# Nanobody substitutions at a strand and its flanking helices in Vsr

A tryptophan at the end of a β-strand marked the nanobody's site on Vsr, a DNA mismatch endonuclease from Actinomycetes. Helices rich in polar and charged residues flanked that strand. All structures and binding effects described here were computed, and none was measured experimentally.

Target sequence: MRANRRRDTTPEMALRRALHAAGLRFRVDVPLPFDRRRRADVVFPRQKIAIFIDGCFWHRCPEHYTSPKANSAFWAEKAARNVELYHETNKRLEELGWTVLRFWEHQDLAGEPVHRVIEVLRLAES

Starting nanobody sequence: EVQLVESGGGLVQPGGSLTLSCAASGYIGKVSPMAWYRQAPGKKRELVAGIITERSTKYMDSVKGRFTISRDNAKNSVYLQMNSLRAEDTAVYYCATLRYAAYYDLEYSPFDLWGQGTLVTVSS

Predicted complex (target, then binder):
């Protein structure tokens, strides 16, 4: 009985399983070429596509964000810093010819995000 | 600094048509979401239509079948074709984008670049 294994339900695993089921080949947990401390969750190296799954806990998830009223200025600053880091990462990758996709962890990652990835892969083939 | 500039607003009779245009003054990522929002007096700003690619669009229910969003990445532009206009479509229309990667969830995207808005008035 494997009922208590949480790794099978993580957002990253949901996306990876769905991409694999669609017959796609990819790499996971790949350090970025300009900063080894930053990592892409999924990469298609030939097509130069990098995919990030963003935590919605600190940004805009209605269920999780409604609790931290006691120090809302602190959480707003942390969210702003995360957004600035994402901007720089996306810009640096796009300057290197990469296409960057970001999905929220609250999305059904086996659904429309997979369709988005396939669409972007087809655009890269042209 | 990148700026979004809307154009194409104006006064139009019910049943008429308008095309709104939004041009970015600099680079916008080819899969960054672009959207049109609107705000009528006394109401909250609401999403009208969003686009990531030609195959990934979203419309509010009241405009489906009447409005069409499109984008031209070569011109860094997004368009909103509005047909069969009604009095309730009167609002200031705003163009918005994320200057980086696509968030599939257009409704909750943290848009970080906004235009100044263009007024659409639908009136007899």
């Amino acid at each position: 009985m494997r009922a208590n294994r949480r790794r099978d339900t993580t957002p990253e695993m949901a996306l990876r399983r769905a991409l694999h089921a669609a017959g796609l080949r990819f790499r996971v947990d790949v350090p970025l070429p300009f900063d080894r401390r930053r990592r892409a969750d999924v990469v298609f190296p030939r097509q130069k596509i990098a995919i990030f799954i963003d935590g919605c806990f600190w940004h805009r998830c209605p269920e999780h964000y409604t609790s931290p009223k006691a120090n809302s200025a602190f959480w707003a600053e942390k969210a702003a810093r995360n957004v600035e880091l994402y901007h720089e990462t996306n810009k640096r990758l796009e300057e290197l010819g990469w296409t960057v996709l970001r999905f929220w962890e609250h999305q059904d990652l086996a659904g429309e995000p997979v369709h988005r990835v396939i669409e972007v892969l087809r655009l890269a083939e042209s | 600094e990148v700026q979004l500039v809307e154009s194409g607003g104006g006064l139009v009779q019910p049943g008429g048509s308008l095309t709104l245009s939004c041009a970015a003054s600099g680079y916008i990522g080819k899969v960054s979401p672009m959207a049109w929002y609107r705000q009528a007096p006394g109401k909250k700003r609401e999403l009208v239509a969003g686009i990531i690619t030609e195959r990934s669009t979203k419309y509010m229910d009241s405009v489906k079948g009447r409005f069409t969003i499109s984008r031209d990445n070569a011109k860094n532009s997004v368009y909103l074709q509005m047909n069969s206009l009604r009095a309730e479509d009167t609002a200031v229309y705003y163009c918005a984008t994320l200057r980086y990667a696509a968030y599939y969830d257009l409704e909750y995207s943290p848009f970080d670049l906004w235009g100044q808005g263009t007024l659409v008035t639908v009136s007899s």

Residues were numbered sequentially along each chain, without an antibody numbering scheme. Initially, the binder's CDR3 loop lay against the target strand from Val100 to that tryptophan, Trp104, and reached the helix bearing His87 and Asn90. CDR2 met target Arg116 and Glu119 on another helix. Each design was compared with the parent sequence, the best obtained up to that point.

## 1. Ala101 and Pro110

Aspartate in place of Ala101, with glycine in place of Pro110, gave a poorer predicted binder. The alanine had rested against target Val100 and Arg102, and the proline against target Trp104. No reliable complex emerged, so the cost of added charge could not be separated from that of a more flexible loop.

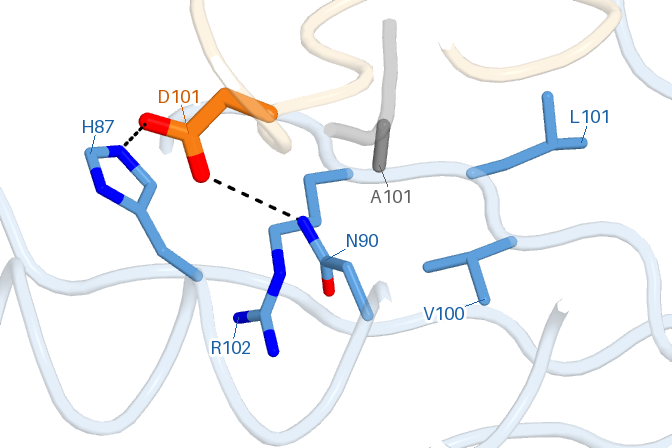
Aspartate (orange) in place of Ala101 (gray), with target His87, Asn90, Val100, Leu101 and Arg102 in blue. Here and below, any dashes link polar atoms that lie close in one sampled model; the text follows the consensus of the predictions, so the two can differ.

## 2. Arg55 and Ala102

Isoleucine in place of Arg55 and glutamate in place of Ala102 were expected to reduce affinity sharply. The arginine had lain near the like charge of target Arg122, while the alanine had made a backbone hydrogen bond with target Arg102. The new binding geometry was uncertain, but disruption at the strand may have outweighed any relief of repulsion.

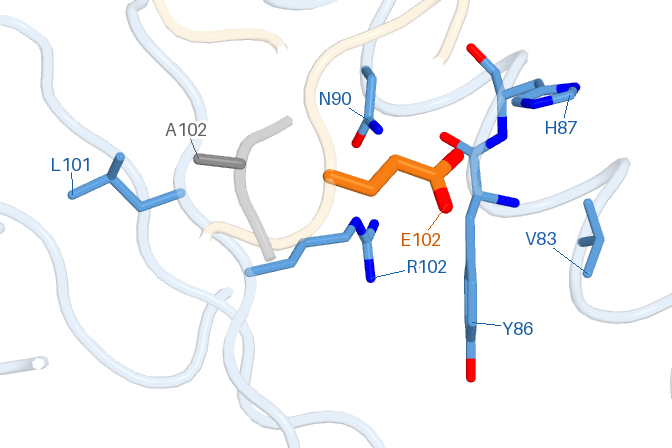
Glutamate in place of Ala102, overlaid on the parent pose near target His87, Asn90 and Arg102.

## 3. Arg99 and Pro110

With asparagine in place of Arg99 and aspartate in place of Pro110, the predicted effect was strongly negative. The arginine had only grazed target His87 and Glu94, whereas the proline had contacted target Trp104. A carboxylate probably suited that aromatic surface poorly, although this design could not be positioned reliably.

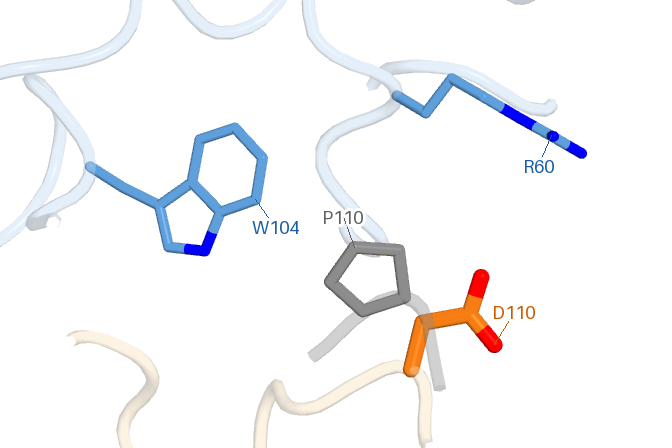
Aspartate in place of Pro110, with target Arg60 and Trp104.

## 4. Tyr103 and Ser109

The design with serine in place of Tyr103 and threonine in place of Ser109 outperformed its parent in silico and became the parent sequence. The tyrosine had hydrogen-bonded to target Asp54 and lain against Arg102 and Trp104. Serine instead paired its backbone with those of target Val100 and Arg102 and touched Leu101, while binder Tyr104 took over the packing against Arg102 and Trp104. The smaller residue may thus have let the loop realign along the strand. Position 109 made no persistent contact before or after, though an indirect contribution remained possible.

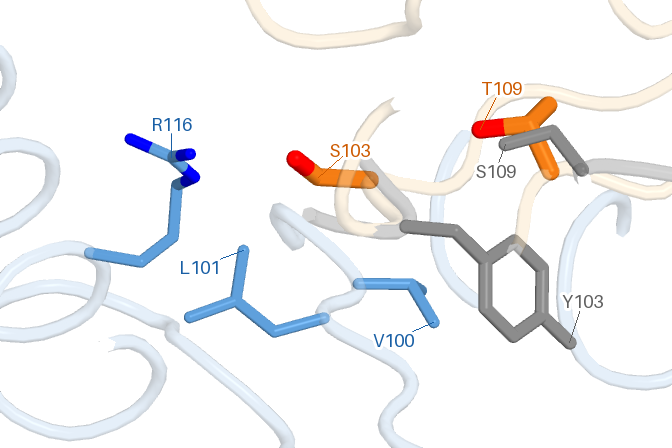
Serine in place of Tyr103 and threonine in place of Ser109, with the old binder overlaid on the new pose near target Val100, Leu101 and Arg116.

## 5. Val31 and Tyr104

Histidine in place of Val31 and proline in place of Tyr104 produced a far poorer predicted binder, with no dependable pose. The valine had touched target Val120, and the tyrosine had covered target Arg102 and Trp104. Polarity at a hydrophobic contact, loss of the aromatic ring or a constrained backbone could each have contributed.

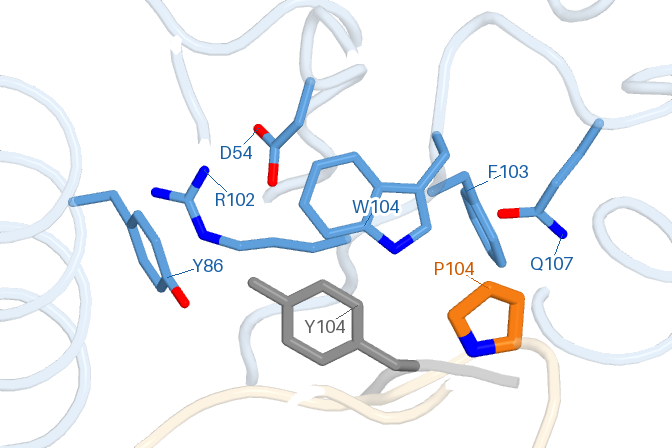
Proline in place of Tyr104, overlaid on the parent pose near target Arg102, Phe103 and Trp104.

## 6. Tyr108 and Pro110

Serine in place of Tyr108, with isoleucine in place of Pro110, was expected to reduce affinity. The tyrosine had spanned target Trp104, His106 and Gln107. Serine still hydrogen-bonded to Trp104 and reached Pro62, but lost the other two. Isoleucine gave up the proline's Trp104 contact, and binder Asp112 lost its bond to target His87. New contacts elsewhere, including in CDR2, apparently did not compensate.

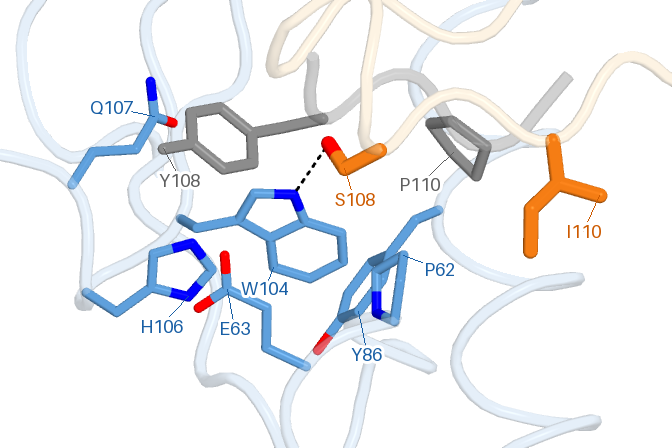
Serine in place of Tyr108 and isoleucine in place of Pro110, with target Pro62, Trp104, His106 and Gln107.

## 7. Tyr104 and Asp105

Carrying arginine in place of Tyr104 and serine in place of Asp105, this design greatly underperformed in silico. The aspartate had formed a salt bridge with target Arg116 and a hydrogen bond with Gln107, despite the nearby charge of Glu112. Serine could not supply that bridge, and arginine may have been repelled by target Arg102, though the new contacts were unresolved.

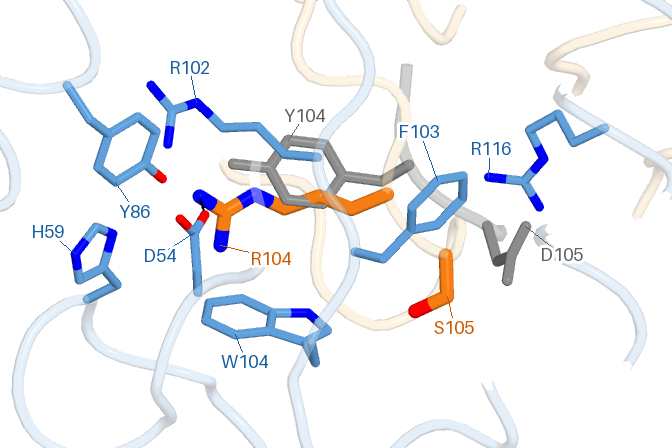
Arginine in place of Tyr104 and serine in place of Asp105, with target Arg102, Trp104 and Arg116.

## 8. Val31 and Tyr100

Isoleucine in place of Val31 and threonine in place of Tyr100 were expected to enhance affinity substantially, and both were carried forward. Tyrosine had leaned on target His87 and Lys91, whereas threonine hydrogen-bonded to His87 and Asn90. Binder Arg99 gained a salt bridge with target Glu84 and a hydrogen bond to His87, perhaps because removing the ring allowed a closer approach. Isoleucine kept the contact with target Val120 and added Thr99, so either substitution could have helped.

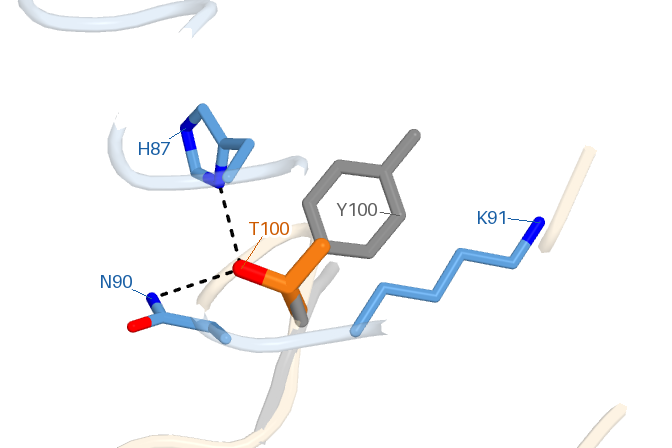
Threonine in place of Tyr100, with target His87, Asn90 and Lys91.

## 9. Ile31 and Asp112

The predicted effect of methionine in place of Ile31 and arginine in place of Asp112 was strongly negative. Methionine added a contact with target Leu101, while arginine touched target Ala80 and lacked the aspartate's bond to His87. The nanobody shifted, losing its Arg99 salt bridge and both Thr100 hydrogen bonds. That polar network appeared to matter more than the contacts gained by binder Tyr27 and Thr53.

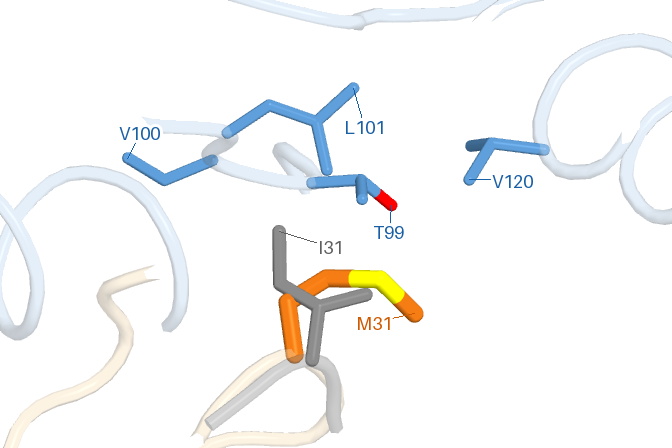
Methionine in place of Ile31, with the old binder overlaid on the new pose near target Thr99, Leu101 and Val120.

## 10. Arg55 and Tyr104

A design with tyrosine in place of Arg55 and isoleucine in place of Tyr104 was expected to be a much weaker binder. Its placement was uncertain. The arginine had merely brushed target Glu119, so the likelier cause was that a branched aliphatic group could not reproduce the tyrosine's flat contact with target Arg102 and Trp104.

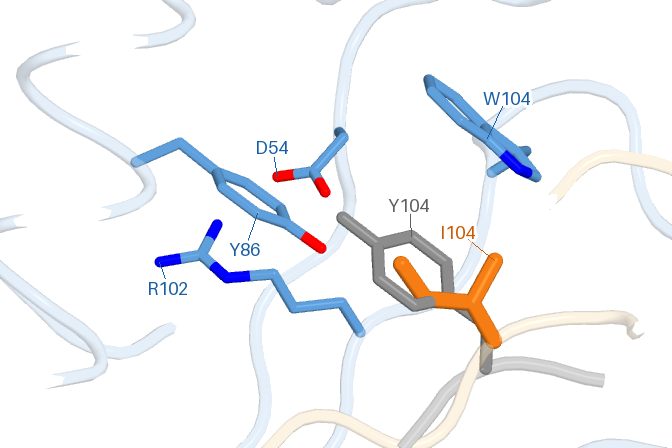
Isoleucine in place of Tyr104, with target Asp54, Tyr86, Arg102 and Trp104.

## 11. Arg99 and Tyr104

Glutamate in place of Arg99, paired with isoleucine in place of Tyr104, underperformed severely in silico and yielded no trustworthy complex. Besides the loss of the aromatic ring, an acid now stood where arginine had bridged to target Glu84, plausibly turning attraction into repulsion.

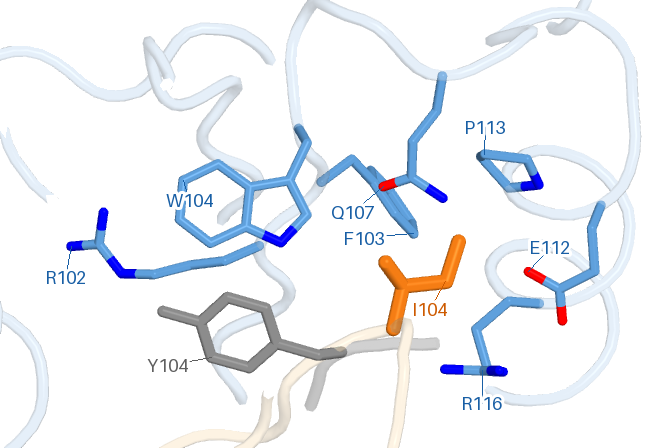
Isoleucine in place of Tyr104, with target Arg102, Phe103, Trp104 and Gln107.

## 12. Ser103 and Asp105

Threonine in place of Ser103 and histidine in place of Asp105 made a much poorer predicted binder, whose contacts could not be assigned. Threonine's extra methyl group may have crowded the backbone pairing with target Val100 and Arg102. Histidine lacked the negative charge that had engaged target Arg116.

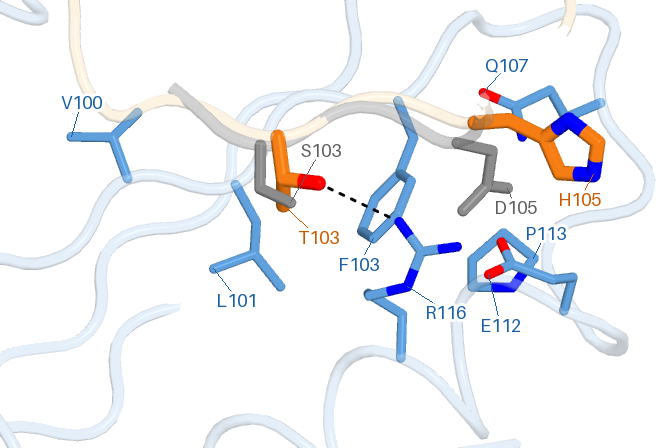
Threonine in place of Ser103 and histidine in place of Asp105, with target Val100, Leu101, Gln107 and Arg116.

## 13. Ala102 and Asp105

Tyrosine in place of Ala102 and tryptophan in place of Asp105 were expected to reduce affinity greatly. The alanine had sat against target Val100, and the aspartate had engaged target Gln107 and Arg116. No convincing pose was found, possibly because two bulky rings had been added and a salt bridge removed.

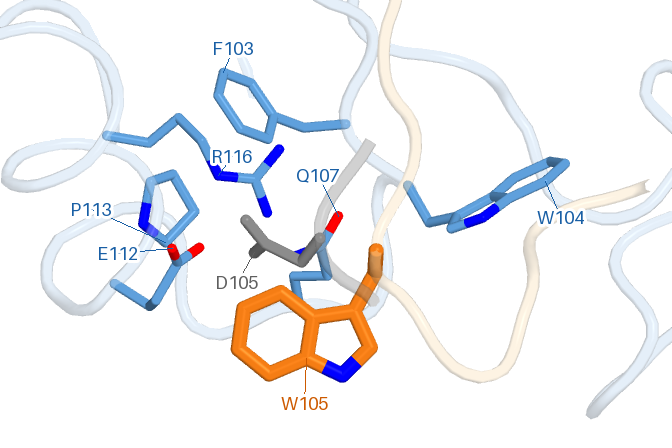
Tryptophan in place of Asp105, with target Gln107, Glu112 and Arg116.

## 14. Ile31 and Thr100

For valine in place of Ile31 and serine in place of Thr100, the predicted effect was positive, and this design became the parent sequence. Serine kept the hydrogen bonds to target His87 and Asn90 while extending its packing to Asn90 and Lys91. Valine retained target Val120 but released Thr99. The result differed from design 4 only at position 100, so the cumulative predicted gain since then belonged to serine in place of Tyr100.

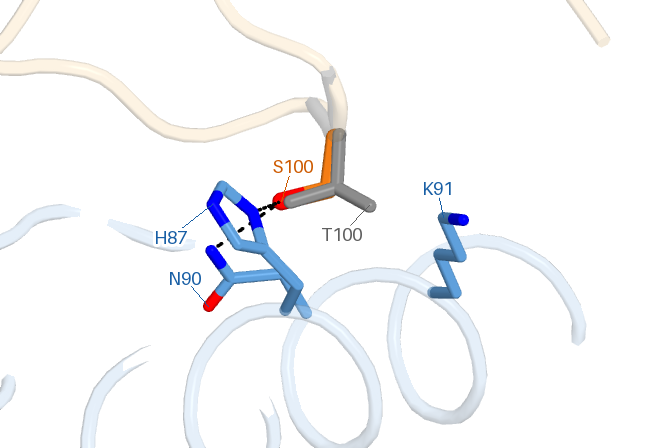
Serine in place of Thr100, with target His87, Asn90 and Lys91.

## 15. Ala101 and Ser103

With leucine in place of Ala101 and aspartate in place of Ser103, the nanobody was expected to be a far weaker binder. The alanine had touched target Glu94, and the serine had paired with the target strand beside Leu101. Extra bulk or charge may have disturbed this close fit, but the modelled complex was too uncertain to tell.

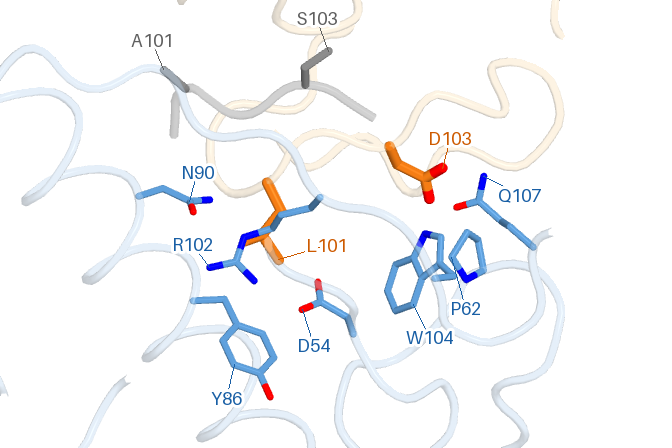
Leucine in place of Ala101 and aspartate in place of Ser103, overlaid on the parent pose near target Asn90, Arg102 and Trp104.

## The resulting interface

Design 14 was the best overall, a far better predicted binder than the start, with a confidently modelled interface. It carried serine in place of both Tyr100 and Tyr103, and threonine in place of Ser109.

Final sequence: EVQLVESGGGLVQPGGSLTLSCAASGYIGKVSPMAWYRQAPGKKRELVAGIITERSTKYMDSVKGRFTISRDNAKNSVYLQMNSLRAEDTAVYYCATLRSAASYDLEYTPFDLWGQGTLVTVSS

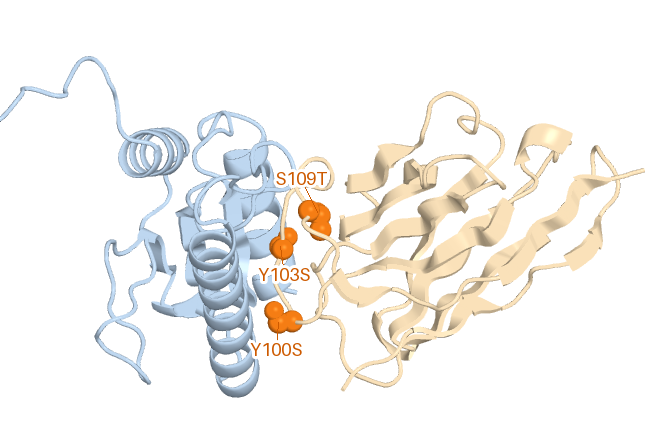
The final complex, with the target pale blue, the binder pale orange and side chains differing from the start as orange spheres.

The predictions favored small residues at binder positions 100 to 103: a short hydroxyl side chain for target His87 and Asn90, two alanines, and a serine whose backbone paired with the target strand. Around target Trp104, they favored the rings of binder Tyr104, Tyr108 and Pro110. The preferred polar pairings joined binder Arg99, Asp105 and Asp112 to target Glu84, Arg116 and His87, respectively. A compact hydrophobic residue at binder position 31 met target Val120, and CDR2 hydroxyls engaged target Arg116 and Glu119.

The changes to avoid, according to the predictions, were adding bulk or charge along the strand, removing the rings around the tryptophan, and breaking those polar pairings. Because substitutions came in pairs, most of these single-position preferences remained inferences.